The target is the cupin fold metalloprotein WbuC from Enterobacteriaceae.

Target sequence: MTFKLLDFNLNNELKANAKKNERLRYHLNLHGSYNESVQRIIISLMRGTYIPPHYHEFKYQWEYFNVISGNICVIIFDQNGTVIEKFKLGQNTGAYGVEFSSNTIHTILCESEHSIILELKEGPFIPSKAKVIPSWAPDEQYCTYSRAEIVSVLEKIKPGQNLPEALLEQEL

Starting minibinder sequence: NDLGLSDEELQALIAAKKIQLASYQATAEAYVKQVKESSDVVLKVYLKAEIQILLQLIKEIEKFLYEYDPEFRPEIPPNQ

Modelled complex:
């Protein structure tokens, strides 16, 4: 195969797949193996998806995001879960991409109904060493907050505010 | 293998870890349910602390299984 076209029919399939997924997101790997030096992922996100804040422990594990369609919000945290930066990418935001160092604790929110992003990262991908989720970040499966509650807090949280504290305040 | 175990010993350890994993997961699920259903603030604080301990134990076992059990792989990598 000499080329692989990424078109709007694919985008419609990616939206349908994200909508069906329990986590409200879907990843399409363009690379053929975990050992490729450039890992290329198309990520389809529905509004309401929760991606736990995370970072990567090895220096080569930088991440690059480019918005293909829709709108996302990027949130960067310090080690204690306090928001350092919060900014938007996509249509009408004035920004279309971001690159993270491996040790940058981050998450993203889907602000439009559906978004598609391109993720680039350096391989190899080693699943047991892929990412670190800080202890203060709500677990995606074993969490006392619903996904909707977590996303609602993340949508409202501002630089200087602490995620664990904001979640507790909402509960009380 | 790098644990110094025979193939039979490694398979027995993997099986034991899977049983332990299932037990921790069931306990964590039950505690999450109790927190959601309870109005007892002291109990909820205690159970939330216990859930955090269980999550750490679960992740340690999953890391072991991912490294040593070829049948234990997520279909889609967690960070993709």
């Amino acid at each position: 195969m000499t080329f692989k076209l990424l078109d709007f029919n694919l985008n419609n399939e990616l939206k349908a797949n994200a909508k069906k997924n329990e986590r409200l997101r879907y990843h399409l790997n363009l690379h053929g193996s975990y050992n490729e030096s450039v890992q290329r992922i198309i990520i389809s996100l529905m509004r309401g998806t929760y991606i736990p804040p995370h970072y990567h422990e090895f220096k080569y594990q930088w991440e690059y995001f480019n918005v293909i369609s829709g709108n996302i919000c990027v949130i960067i945290f310090d080690q204690n879960g306090t928001v350092i930066e919060k900014f938007k990418l996509g249509q009408n935001t004035g920004a279309y991409g971001v690159e993270f160092s491996s040790n940058t604790i981050h998450t993203i929110l889907c602000e439009s109904e559906h978004s598609i992003i391109l993720e680039l990262k350096e391989g190899p991908f080693i699943p047991s060493k892929a990412k670190v989720i800080p202890s203060w970040a709500p677990d995606e499966q074993y969490c006392t907050y619903s996904r909707a509650e977590i996303v609602s807090v993340l949508e409202k949280i501002k630089p200087g505010q602490n995620l664990p504290e904001a979640l507790l305040e909402q509960e009380l | 293998n790098d644990l110094g175990l025979s193939d039979e010993e490694l398979q027995a350890l993997i099986a034991a870890k899977k049983i332990q994993l299932a037990s921790y997961q069931a306990t964590a699920e039950a505690y999450v349910k109790q927190v959601k259903e309870s109005s007892d603030v002291v109990l909820k604080v205690y159970l939330k602390a216990e859930i955090q301990i269980l999550l750490q134990l679960i992740k340690e076992i999953e890391k072991f299984l991912y490294e040593y059990d070829p049948e234990f792989r997520p279909e889609i990598p967690p960070n993709q």

All structures and binding outcomes here are computed predictions, so experiments could tell a different story.

## Lysine to arginine at 59

The first mutation, p.Lys59Arg in the binder's second helix, gives a better predicted binder than the starting design. Lysine only grazes the target's Asp139, whereas arginine forms a salt bridge with it, probably helped by its longer reach and broad charged tip. The binder's Ile58 also gains a contact with target Tyr142. This variant becomes the baseline.

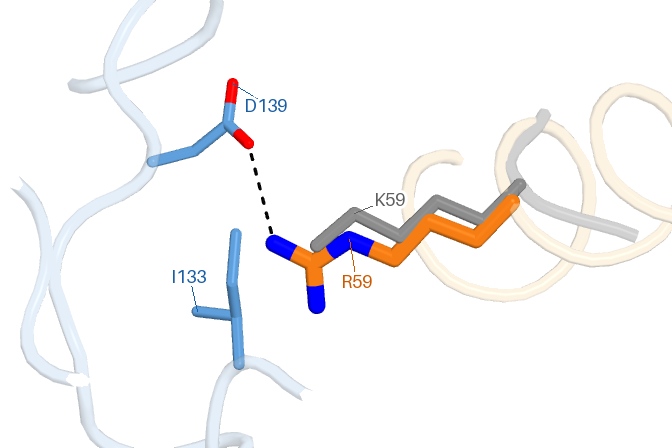
The p.Lys59Arg site, with the old side chain in gray, the new one in orange, and target residues Ile133 and Asp139 in blue. The close-ups each come from a single predicted structure, whose polar contacts are dashed; the discussion ignores those that don't recur across predictions.

## Glutamine to leucine at 25

In helix 1, p.Gln25Leu makes a much poorer predicted binder. The baseline's glutamine rests against target Tyr142, but with leucine no reliable binding pose emerges. The site may need glutamine's polar end or slimmer shape, though there are no new contacts to confirm this. Gln25 stays.

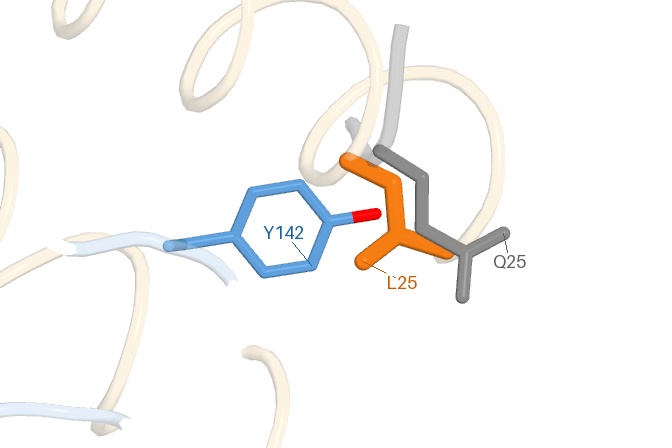
The p.Gln25Leu mutation beside target Tyr142.

## Valine to histidine at 32

With p.Val32His, further along helix 1, the design is a far poorer predicted binder. Valine sits against the target's Tyr142 and Cys143, while the histidine variant cannot be placed with confidence. A larger, more polar ring plausibly fits badly where a compact hydrophobic group sat, and the baseline keeps valine.

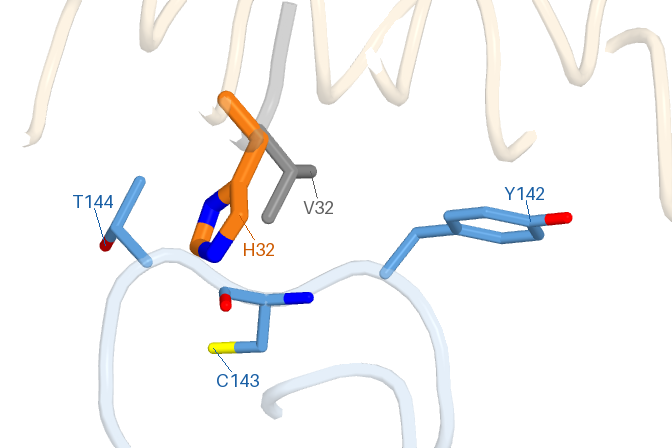
A view of p.Val32His with target Tyr142, Cys143 and Thr144.

## Leucine to tyrosine at 55

The helix 2 mutation p.Leu55Tyr yields a much poorer predicted binder and is dropped. Leucine lies against target Asp139 and Tyr142, and replacing it leaves the arrangement of the complex uncertain. One likely reason is that the space is too tight for an aromatic ring.

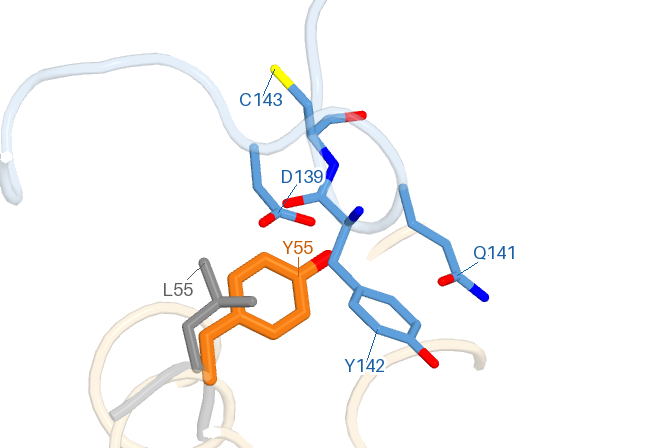
The p.Leu55Tyr variant overlaid on the baseline's pose, with target Asp139, Gln141, Tyr142 and Cys143.

## Glutamate to lysine at 75

Reversing a charge in the binder's C-terminal loop, p.Glu75Lys produces a better predicted binder. Glutamate has no consistent partner on the target, and lysine only brushes the target's Gln141. So light a contact explains little, although a positive charge may be more welcome near the acidic target residues Asp139 and Glu140. Lys75 joins the baseline.

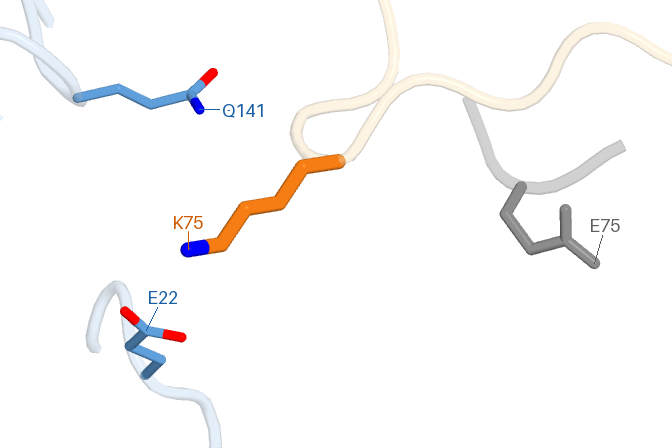
The p.Glu75Lys site with target Glu22 and Gln141, the previous binder overlaid on the variant's pose.

## Valine to threonine at 35

Back in helix 1, p.Val35Thr leaves predicted binding about the same. Both side chains lean on target Thr144. They are close in size and branch at the same carbon, so shape may matter more here than the choice of methyl or hydroxyl. The baseline retains Val35.

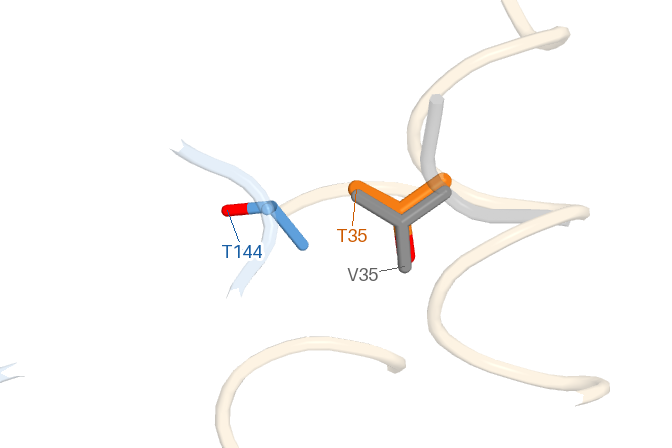
The p.Val35Thr mutation next to target Thr144.

## Isoleucine to tyrosine at 51

The variant carrying p.Ile51Tyr in helix 2 is a far poorer predicted binder. Isoleucine makes only glancing contact with target Tyr142 and Thr144. Tyrosine presses more fully on Thr144, but the binder's Ile58 loses its contact with Tyr142, suggesting that the ring disturbs the surrounding fit. Ile51 remains.

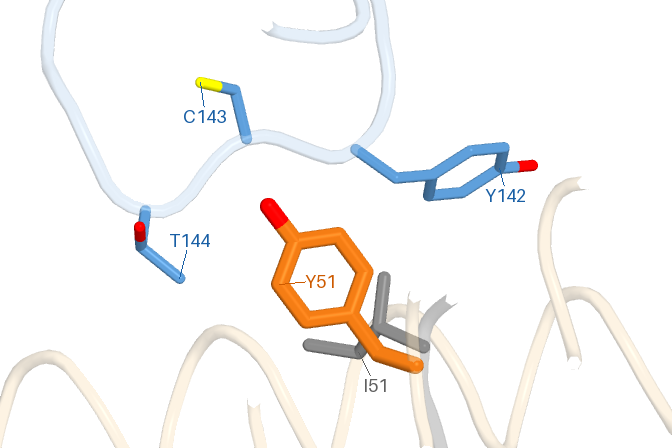
The p.Ile51Tyr site with target Tyr142, Cys143 and Thr144.

## Leucine to asparagine at 55

Next comes p.Leu55Asn in helix 2, and the result is a better predicted binder. Where leucine simply rests on target Asp139 and Tyr142, asparagine keeps the Asp139 contact and hydrogen bonds to the Tyr142 backbone. Next door, the binder's Gln56 gains a hydrogen bond to the backbone of target Ile133 and a contact with target Ser135.

Asparagine is branched much like leucine, so it probably fits the same space while giving the target's backbone a polar partner. Asn55 is carried forward.

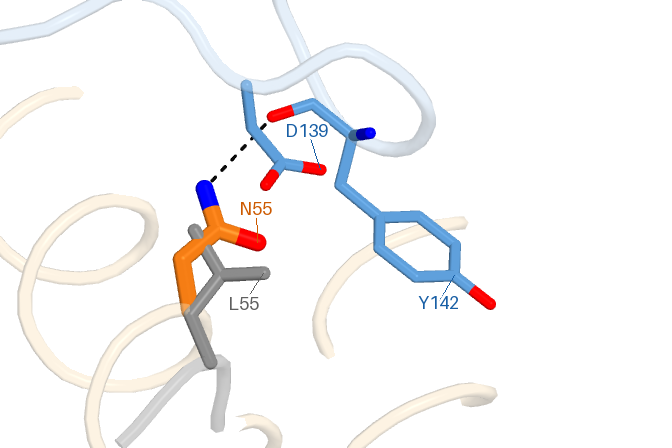
A view of p.Leu55Asn with target Asp139 and Tyr142.

## Glutamate to valine at 29

Introducing p.Glu29Val into helix 1 makes neither a better nor a poorer predicted binder. Glutamate and valine both touch target Tyr142, which suggests that this contact does not depend on the negative charge. The baseline is unchanged.

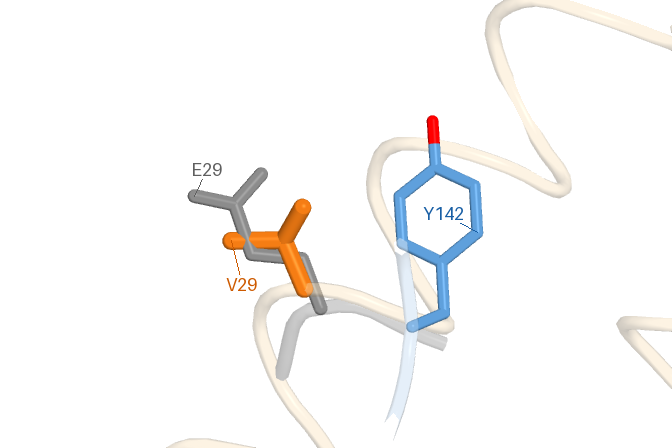
The p.Glu29Val mutation alongside target Tyr142.

## Lysine to phenylalanine at 63

On helix 2, p.Lys63Phe gives a poorer predicted binder. Either side chain lies against target Ser128, but the binder's terminal Gln80 trades a backbone hydrogen bond with target Lys131 for bonds with target Arg23 and Arg25. These shifts do not clearly explain the result, though flexible lysine may suit a polar surface better than a hydrophobic ring does. Lys63 is kept.

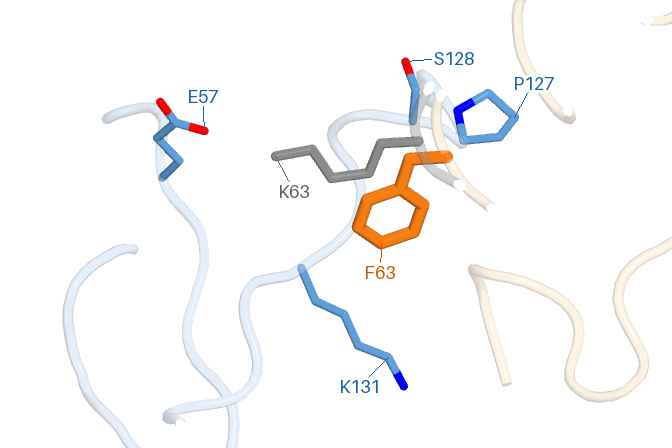
The p.Lys63Phe site with target Glu57, Pro127, Ser128 and Lys131.

## Tyrosine to leucine at 66

Near the end of helix 2, p.Tyr66Leu turns the design into a better predicted binder. Like tyrosine, leucine covers target Pro127 and Ser128. Elsewhere, binder Gln52 comes into contact with target Ser135, while binder Gln56 loses its hydrogen bond to the backbone of target Ile133. The smaller hydrophobic side chain may let the helix settle more comfortably, and Leu66 enters the baseline.

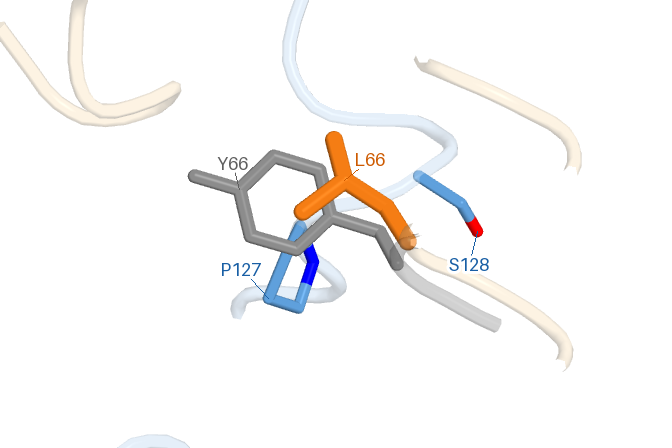
A view of p.Tyr66Leu with target Pro127 and Ser128.

## Asparagine to phenylalanine at 55

With p.Asn55Phe in the middle of helix 2, the variant is a much poorer predicted binder. Phenylalanine still meets target Asp139, but its side chain cannot make asparagine's hydrogen bond to the backbone of target Tyr142. Binder Gln52 also parts from target Ser135. Together with the tyrosine result, this points to a site ill suited to large rings, and Asn55 stays.

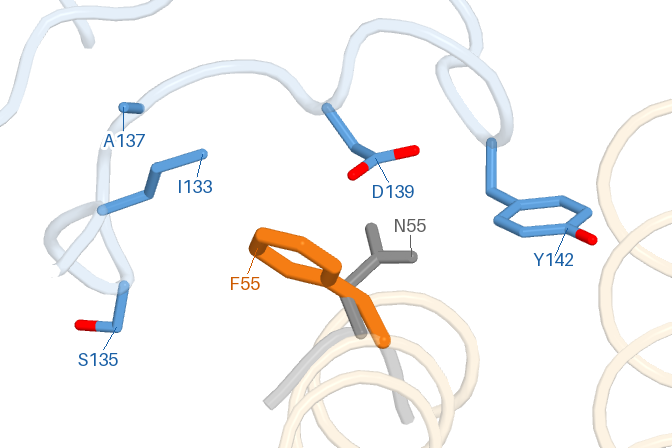
The p.Asn55Phe site with target Ile133, Ser135, Ala137, Asp139 and Tyr142.

## Isoleucine to histidine at 51

One helical turn earlier, p.Ile51His results in a far poorer predicted binder. In place of isoleucine's light touch, histidine hydrogen bonds to the backbone of target Tyr142 and nestles against Tyr142, Cys143 and Thr144. However, binder Val32 loses contact with Tyr142 and Cys143, and binder Lys36 with Thr144.

As with tyrosine here, a ring seems to gain local contacts at the expense of others, this time those of helix 1. The baseline keeps Ile51.

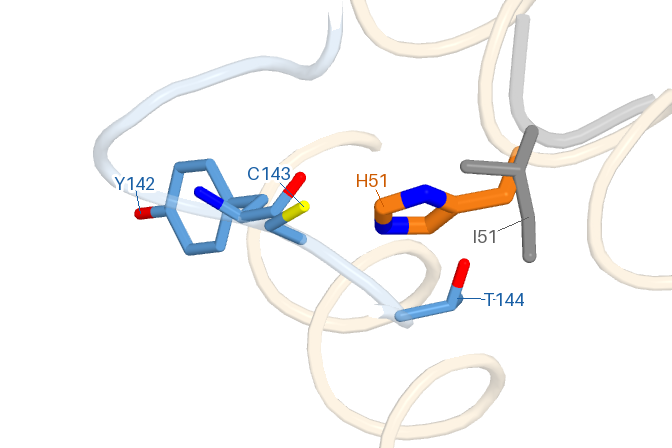
The p.Ile51His mutation with target Tyr142, Cys143 and Thr144.

## Glutamate to aspartate at 67

Shortening a helix 2 side chain through p.Glu67Asp gives a comparable predicted binder. Both acids hydrogen bond to target Ser128, so either length appears adequate. Binder Lys63 also picks up a contact with that serine, without evident benefit, and Glu67 is retained.

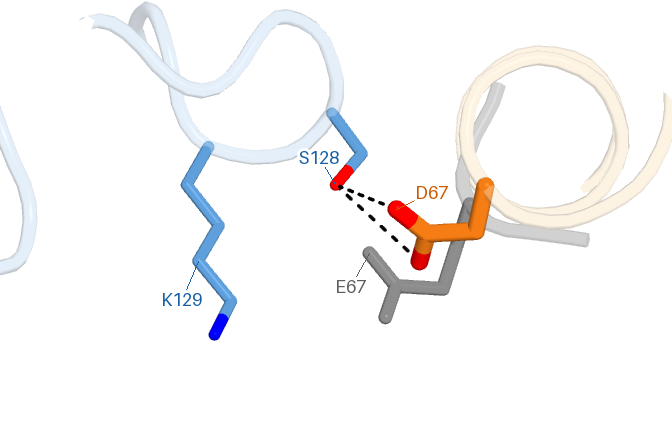
A view of p.Glu67Asp with target Ser128 and Lys129.

## Asparagine to glutamate at 55

The p.Asn55Glu variant, in helix 2, is a much poorer predicted binder. Glutamate touches target Asp139 and Tyr142, but it lacks asparagine's hydrogen bond to the backbone and puts a negative charge close to Asp139. Repulsion is a likely cause. Other pairings also go: binder Val32 with target Cys143, binder Gln52 with target Ser135, and binder Gln80 with target Lys131, although Gln80 gains a backbone hydrogen bond with target Arg23. The mutation is set aside.

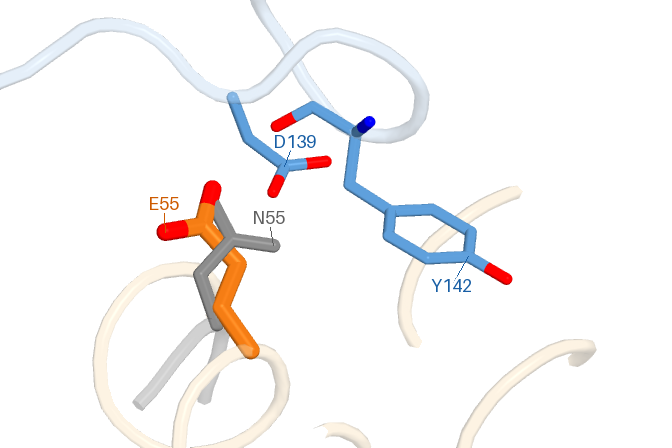
The p.Asn55Glu site with target Asp139 and Tyr142.

## Leucine to arginine at 66

Placing p.Leu66Arg in helix 2 leads to a far poorer predicted binder. Arginine stays against target Pro127 and hydrogen bonds to its backbone, but gives up leucine's contact with target Ser128, which binder Lys63 and Glu67 now lean on. The contacts alone do not account for so large a drop, but the proline's nonpolar ring may prefer an uncharged partner. Leu66 remains.

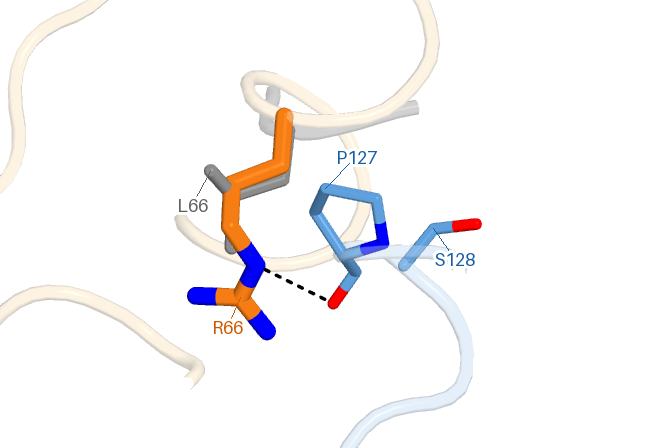
The p.Leu66Arg mutation beside target Pro127 and Ser128.

## What the predictions favor

The best design combines p.Leu55Asn, p.Lys59Arg, p.Tyr66Leu and p.Glu75Lys. It is a far better predicted binder than the starting design, and its interface is modelled with confidence.

Final sequence: NDLGLSDEELQALIAAKKIQLASYQATAEAYVKQVKESSDVVLKVYLKAEIQILNQLIREIEKFLLEYDPEFRPKIPPNQ

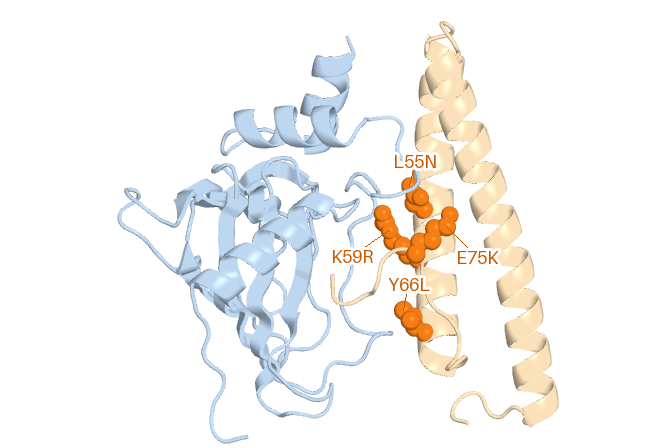
The whole final complex, with the target in pale blue, the binder in pale orange, and side chains that differ from the start as orange spheres.

The modelled interface centers on the target loop from Asp139 to Thr144. From the binder's second helix, the predictions favor a small, neutral polar residue at 55, where asparagine bonds to the backbone of target Tyr142. They also favor arginine at 59, which in the final design pairs with target Asp139 and bonds to the backbone of target Ile133. Binder Lys44 and Lys48 add salt bridges to target Glu171, though no variant tests them.

Helix 1 meets the same loop, with glutamine preferred over leucine at binder position 25 and compact valine over histidine at 32. Positions 29 and 35 look more forgiving, accepting valine and threonine respectively.

Against target Pro127 and Ser128, the predictions favor a medium-sized hydrophobic residue at binder position 66, lysine over phenylalanine at 63, and either acid at 67. In the binder's tail, lysine fares better than glutamate at 75.

The choices to avoid, on these predictions, are aromatic rings at binder positions 51 and 55, a negative charge at 55, and arginine at 66. His51 and Arg66 each add a hydrogen bond and still make much poorer predicted binders, so a new contact is best judged together with the fit of the whole interface.